Swapping side chains on a nanobody against a bacterial cytidine deaminase

The starting design is a 115-residue nanobody set against the side of a bacterial cytidine deaminase. All structures and binding effects here come from computation rather than measurement.

Target sequence: MNNAFVDIQKSWDLACSARKNSYSPYSRFAVGAALTLRTGGTVTGCNVENASYGGTVCAERTAVFAAVAQGYRDFEHLVVVTETTPASPPCAFCLGVLAEFCPPDFPIYLANLKGIEKSFTLGELLPHPFQLAKNSTLL

Starting nanobody: QVQLQESGGGLVQAGGSLRLSCAASGSIKNIRFMTWYRQAPGKQREWVATMYNKGGITYASSVEGRFTLSRDNAKNTVYLQMNSLKPEDTAVYYCNLLAPFEAYWGQGTQVTVSS

Predicted starting complex, target first:
Amino acid sequence: MNNAFVDIQKSWDLACSARKNSYSPYSRFAVGAALTLRTGGTVTGCNVENASYGGTVCAERTAVFAAVAQGYRDFEHLVVVTETTPASPPCAFCLGVLAEFCPPDFPIYLANLKGIEKSFTLGELLPHPFQLAKNSTLL
Amino acid sequence: QVQLQESGGGLVQAGGSLRLSCAASGSIKNIRFMTWYRQAPGKQREWVATMYNKGGITYASSVEGRFTLSRDNAKNTVYLQMNSLKPEDTAVYYCNLLAPFEAYWGQGTQVTVSS
């Protein structure tokens, strides 16, 4: 039985905690993410930077990868915590990865250490994601 | 054009009660949720209680059972009833309203709980 409401503030707490584990020596820009499962649990992530830059993985993607590796594919919402005012949206790579699992109405909350500042759906942030069209691929 | 005004803060002895009010002026469509946050000097801000658009209410574990969130739709006002107050509840309490794309903040009201 699913909860009739979604507790986004607990996700904010978890994203703030996950942010503290960031490996961001190159940018010094620590990010935390909390990805809530449809079953009510939460998988967290933080950014892990790479000296060549191209190997860097954002907090949002570390959370999605960890969740999928644990066997979860159905998500309720995402909270992302940065230090910026205004709070920063996910990058294009992260939005593209979210779009593999999440519908356009998937809620994304952008927060900082003062609280949650913005609410978007995935479709508002990425209205026309790349997809392999159903009619152009083998069924 | 949306303004949030907190009131009801003050000094109270431990074990006492206060009721905070957050009145909204103006009209906001598509409210996601209203939250009371608090912040003590030198501490990270924390959420206290949240009322969601669909009527669900959640509390931080530190206040559950002692604080009660309620709403008066006619007055466009949210109340935080704080009972059994403890010195660790001392903070500035902020009312926050999250709508799509933006949040609105009140200026805060001080709550001080003495031993």

Numbering runs sequentially along each chain, without an antibody scheme. The nanobody's CDR1, CDR2 and framework residues Tyr37 and Trp47 cover the target's N-terminal loop and helix, from Phe5 to Asp13. CDR3 lies along the target strand from Ile116 to Phe120. Each mutant is built from and compared with the best design so far, the incumbent.

The swap p.Ala103His alters a CDR3 alanine that packs against target Glu117 and pairs with it backbone to backbone. Predicted affinity decreases sharply. No reliable binding mode emerges, perhaps because an imidazole ring cannot fit where the backbones run so close.

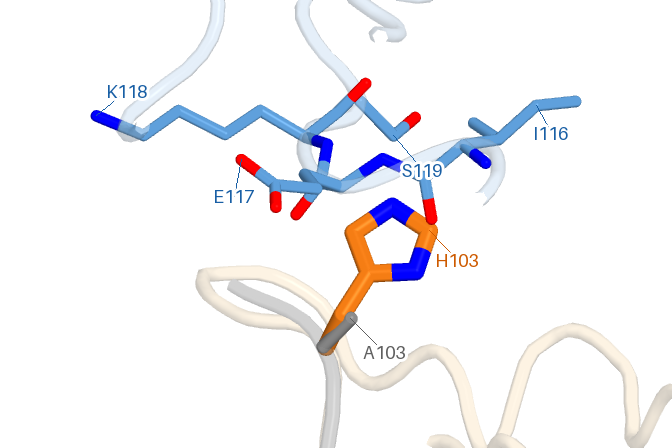
The p.Ala103His swap overlaid on the incumbent's pose near target Ile116 to Ser119, with the old side chain gray, the new one orange and target residues blue. These views use one predicted model apiece and draw its polar contacts as dashes; the discussion ignores those that don't recur across predictions.

In CDR2, p.Gly56Glu replaces a glycine that only grazes target Phe5. Predicted affinity increases, making this the incumbent. Glu56 packs on Phe5, probably offering its methylene groups to a ring that glycine could scarcely reach.

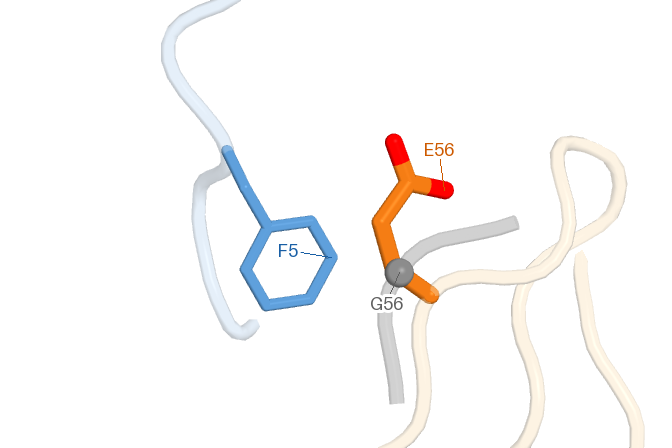
The p.Gly56Glu swap beside target Phe5.

The mutant p.Phe33Leu+p.Thr35Pro changes CDR1, where Phe33 packs on target Ile8 and Ile116 and Thr35 hydrogen-bonds to target Gln9. The result is a large decrease in predicted affinity. The complex cannot be modelled with confidence. Proline lacks the hydroxyl and may distort the backbone, while leucine offers less surface, so either could be responsible.

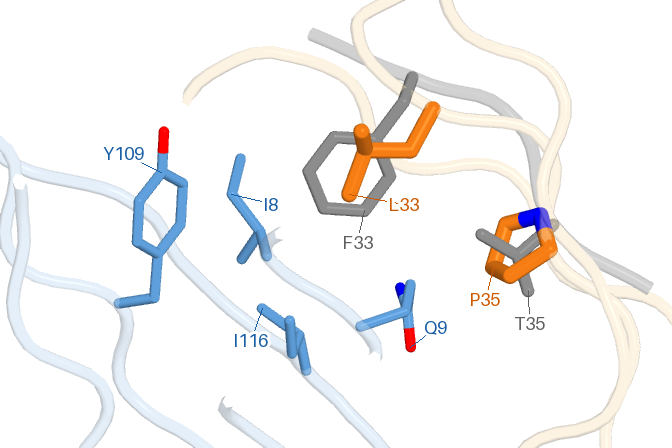
The p.Phe33Leu+p.Thr35Pro swaps with target Ile8, Gln9, Tyr109 and Ile116.

With p.Phe33Leu+p.Tyr52Pro+p.Glu102Arg, the same CDR1 ring changes alongside CDR2's Tyr52, which packs on target Phe5 and Ile8 and hydrogen-bonds to Asp7 and the Ile8 backbone. CDR3's Glu102 only brushes target Glu117 and Lys118. Predicted affinity decreases steeply. The placement is uncertain, and removing both rings may strip too much packing from the target's N-terminal segment.

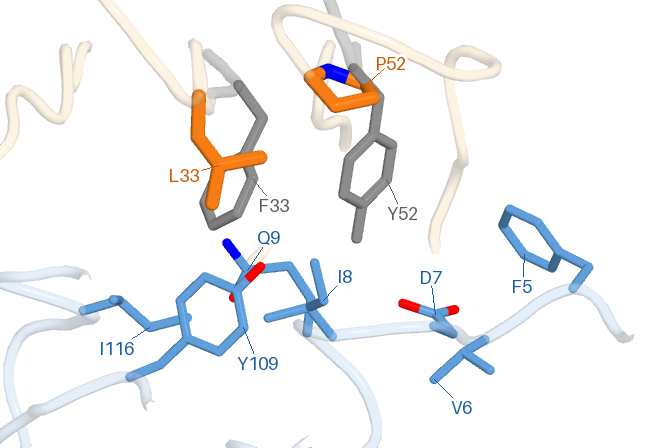
The p.Tyr52Pro+p.Phe33Leu swaps with target Phe5 to Gln9, Tyr109 and Ile116.

The combination p.Thr50Val+p.Tyr52His+p.Ala99Asp alters that tyrosine, a CDR2 threonine resting on target Gln9, and a CDR3 alanine without a stable partner. Again, predicted affinity decreases greatly. With no dependable structure, the cause stays open.

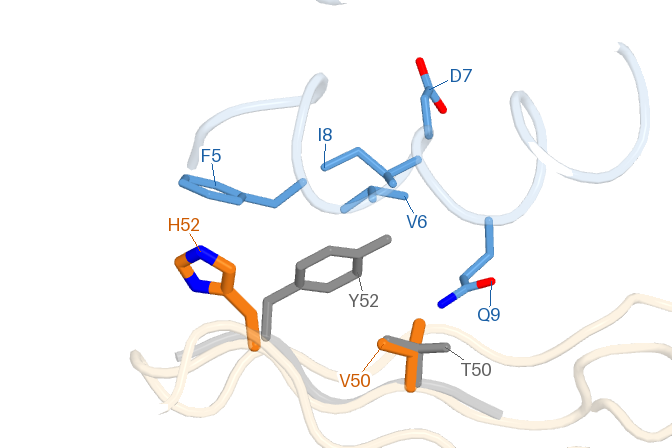
The p.Tyr52His+p.Thr50Val swaps with target Phe5 to Gln9.

In p.Glu56Val+p.Asn96Tyr, the outgoing glutamate packs on target Phe5, and the CDR3 asparagine lightly contacts target Ile116. A large decrease in predicted affinity follows. No trustworthy arrangement appears; tyrosine may crowd the target strand, though valine could also contribute.

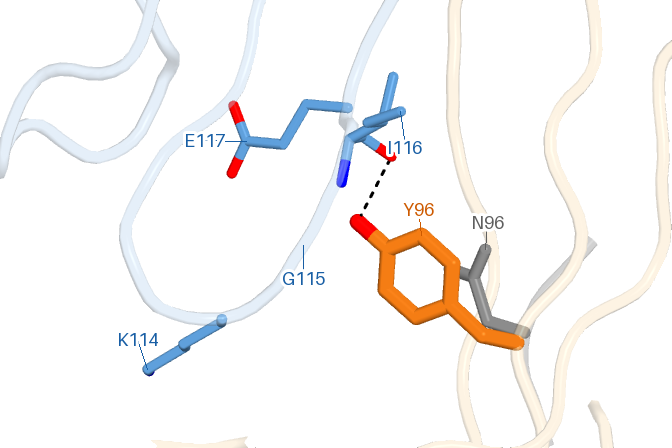
The p.Asn96Tyr swap near target Lys114 to Glu117.

The pair p.Arg32Ile+p.Asn96Asp replaces the same asparagine and a CDR1 arginine hydrogen-bonded to target Ser119. Predicted affinity decreases heavily. The binding mode is unresolved, but neither new side chain normally donates a hydrogen bond, which might matter along this strand.

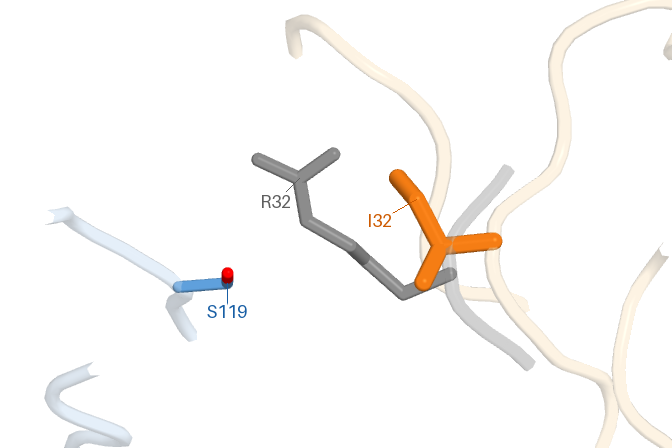
The p.Arg32Ile swap overlaid on the incumbent's pose beside target Ser119.

In CDR3, p.Pro100Arg+p.Phe101His replaces a proline grazing target Ser119 and a phenylalanine that pairs with the Ser119 backbone and packs on target Phe120 and Glu124. Predicted affinity increases, and both swaps enter the incumbent. Arg100 takes over the backbone pairing and forms a salt bridge with Glu124. His101 keeps the packing and hydrogen-bonds to Glu124. Polar partners plausibly suit this carboxylate, though neither swap can be credited alone.

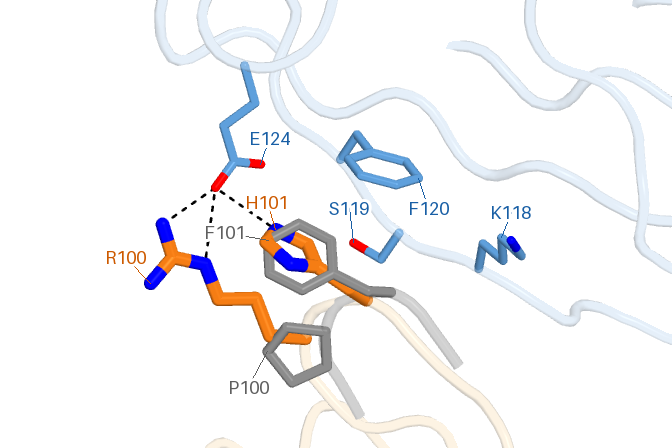
The p.Phe101His+p.Pro100Arg swaps with target Lys118, Ser119, Phe120 and Glu124.

Next comes p.Ile57Thr+p.Thr58Lys+p.Glu102Asn. In CDR2, Ile57 has no lasting contact, while Thr58 packs on target Phe5 and Asp7 and hydrogen-bonds to Asp7. Glu102 now forms a salt bridge with target Lys118. Predicted affinity decreases by a wide margin. Thr57 stays unengaged, Lys58 hardly reaches Asp7, and Asn102 makes only a hydrogen bond to Lys118. Binder Trp47 and Leu98 also lose contacts, and these losses apparently outweigh gains elsewhere.

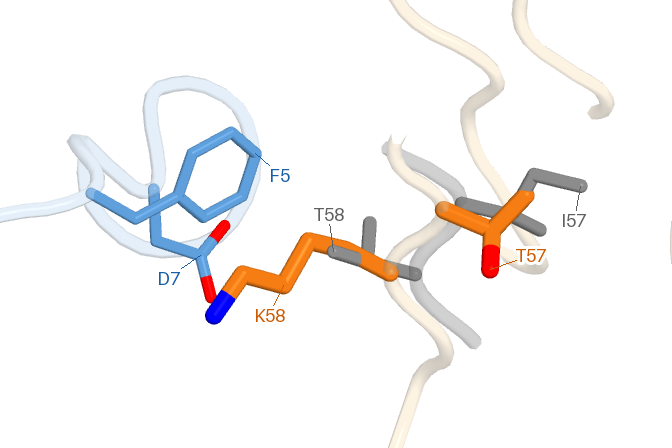
The p.Thr58Lys+p.Ile57Thr swaps with target Phe5 and Asp7.

The swaps p.Arg32Lys+p.Phe33Tyr change an arginine now just skimming target Ser119 and a ring packed on target Ile8, Tyr109 and Ile116. Here predicted affinity decreases. Lys32 makes only glancing contacts, and Tyr33 trades the packing for a hydrogen bond to target Gln9. Binder Tyr37 and Leu98 lose some hold on the strand, suggesting an unfavorable shift.

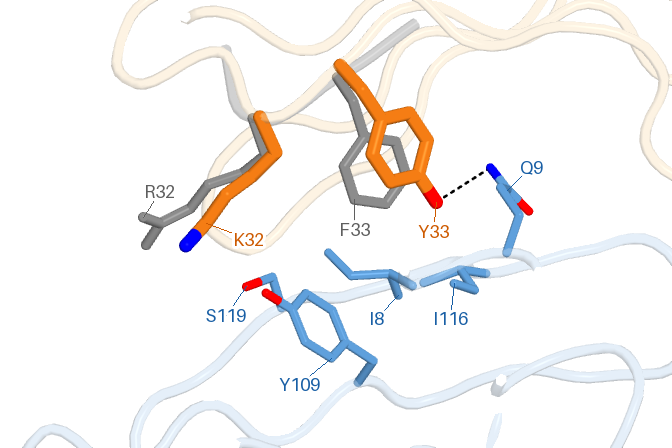
The p.Arg32Lys+p.Phe33Tyr swaps with target Ile8, Gln9, Tyr109, Ile116 and Ser119.

The mutant p.Phe33Tyr+p.Tyr52Asn+p.Thr58Lys changes that ring together with the CDR2 tyrosine and threonine, both packed on target Phe5 and hydrogen-bonded to Asp7. Predicted affinity increases, giving a new incumbent. Tyr33 now packs on target Phe5 and Ile8 and hydrogen-bonds to the Val6 backbone. Asn52 rests on Phe5, and Lys58 on Phe5 and Asp7. The smaller Asn52 may leave room for Tyr33. Both Tyr33 and Lys58 appeared in losing mutants, so their value seems to depend on context.

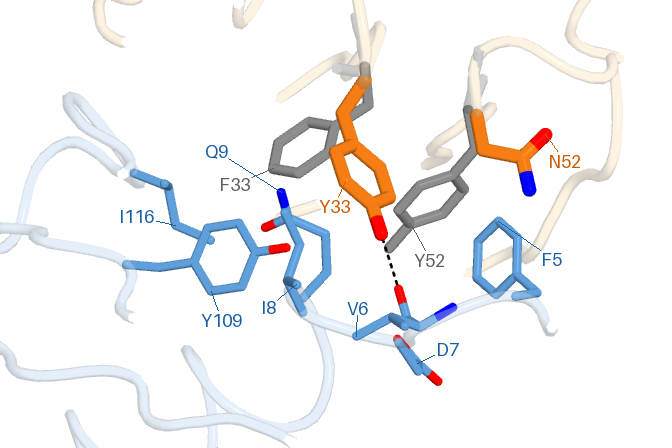
The p.Phe33Tyr+p.Tyr52Asn swaps with target Phe5 to Gln9, Tyr109 and Ile116.

In p.Arg32Val+p.Arg100Lys, the first arginine currently hydrogen-bonds to target Tyr109 and Ser119, and the second forms the salt bridge with Glu124. There is a decrease in predicted affinity. Lys100 preserves the bridge and pairs with the Ser119 backbone, whereas Val32 has no stable contact. Valine is the likelier cause, though it is not tested alone.

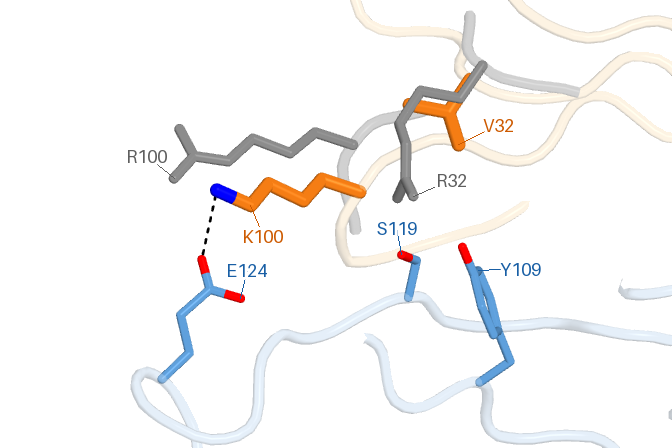
The p.Arg32Val+p.Arg100Lys swaps with target Tyr109, Ser119 and Glu124.

On its own, p.Arg100Met replaces the arginine paired with target Glu124. Predicted affinity is essentially unchanged, and the incumbent stays. Met100 merely brushes target Ser119, while binder Glu102 gains a salt bridge with target Lys118. The lost bridge is apparently either dispensable or compensated.

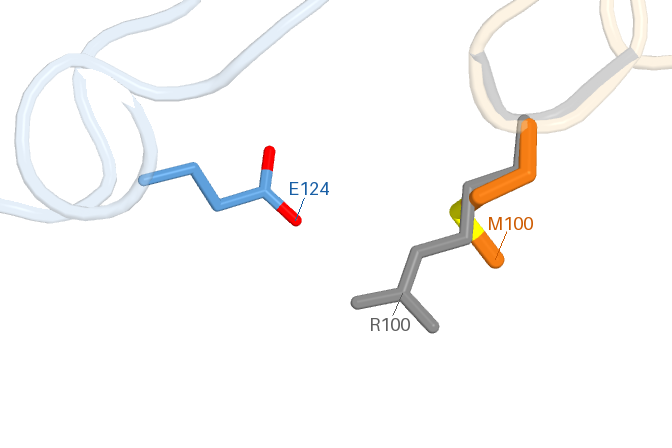
The p.Arg100Met swap near target Glu124.

The swap p.Tyr33Arg replaces the ring that packs on target Phe5 and Ile8 and hydrogen-bonds to the Val6 backbone. Predicted affinity decreases. Arg33 keeps the Val6 and Ile8 contacts but loses Phe5, and binder Thr35 and Tyr37 stop packing on target Gln9. The ring's shape probably matters beyond its hydrogen bond.

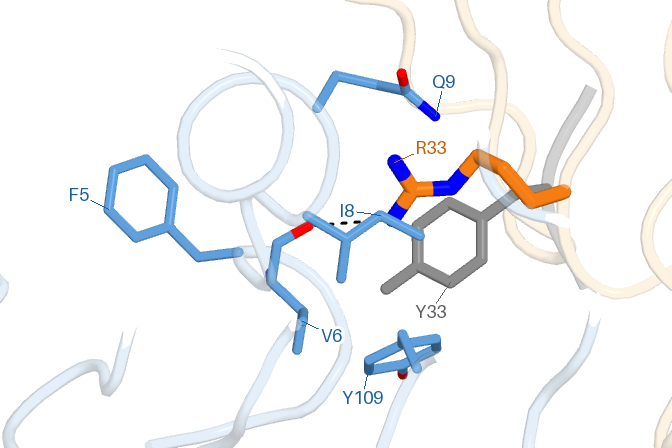
The p.Tyr33Arg swap with target Phe5, Val6, Ile8, Gln9 and Tyr109.

With p.Arg32Tyr+p.Thr35Ser+p.Leu98Phe, the outgoing arginine bonds to target Tyr109 and Ser119, the threonine bonds to and packs on Gln9, and the CDR3 leucine packs on Tyr109, Lys118 and Ser119. Predicted affinity decreases substantially. Tyr32 packs on target Ile8, Ser35 scarcely meets Gln9, and Phe98 adds target Ile116 to its partners. Binder Tyr33 loses Val6 and Ile8, so the extra packing seems a poor trade for the lost hydrogen bonds.

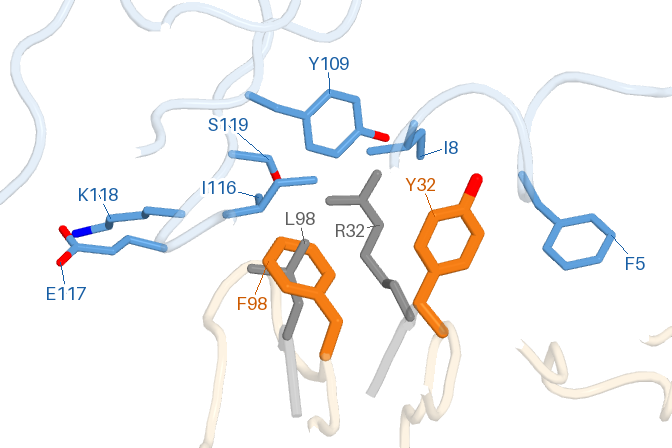
The p.Leu98Phe+p.Arg32Tyr swaps with target Phe5, Ile8, Tyr109 and Ile116 to Ser119.

The pair p.Thr35His+p.Glu102Gly changes the threonine holding target Gln9 and the glutamate packed on target Lys118. The decrease in predicted affinity is large. No convincing complex results; histidine may crowd Gln9, or glycine may loosen CDR3.

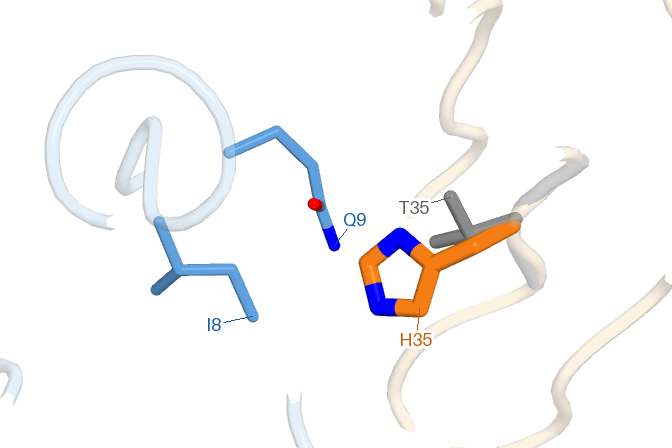
The p.Thr35His swap overlaid on the incumbent's pose near target Ile8 and Gln9.

The best design overall is p.Phe33Tyr+p.Tyr52Asn+p.Gly56Glu+p.Thr58Lys+p.Pro100Arg+p.Phe101His. Its interface is confidently modelled, and its predicted affinity is far above the starting design's.

Final nanobody: QVQLQESGGGLVQAGGSLRLSCAASGSIKNIRYMTWYRQAPGKQREWVATMNNKGEIKYASSVEGRFTLSRDNAKNTVYLQMNSLKPEDTAVYYCNLLARHEAYWGQGTQVTVSS

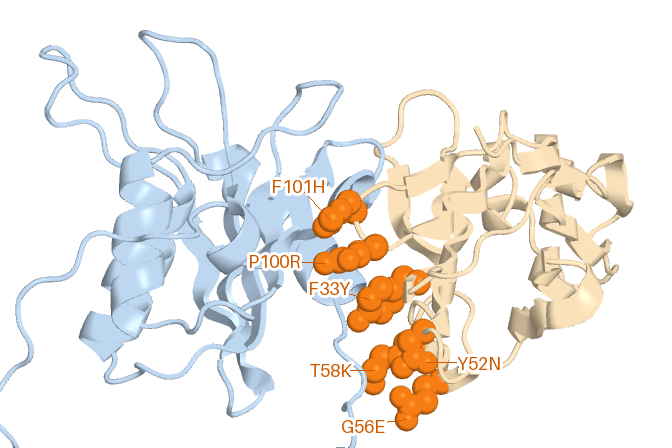
The whole final complex, with the target pale blue, the binder pale orange and side chains that differ from the start as orange spheres.

The predictions favor a binder that holds both the target's N-terminal segment and its strand. Target Phe5 and Ile8 suit an aromatic ring at binder position 33, here a tyrosine that also bonds to the Val6 backbone, with Asn52, Glu56 and Lys58 gathered around Phe5. Binder Thr35, Tyr37 and Trp47 supply hydrogen bonds and packing around target Gln9, although the framework pair is never varied.

Along the strand, the models favor a small residue at binder position 103, backbone pairing with target Glu117 and Ser119, and a polar ring at 101 near Glu124. A positive charge at 100 appears optional. Avoid histidine at binder position 103 and arginine at 33. Be wary of replacing binder Arg32, Thr35, Asn96 or Glu102: every mutant doing so lowers predicted affinity, though always in company with other swaps.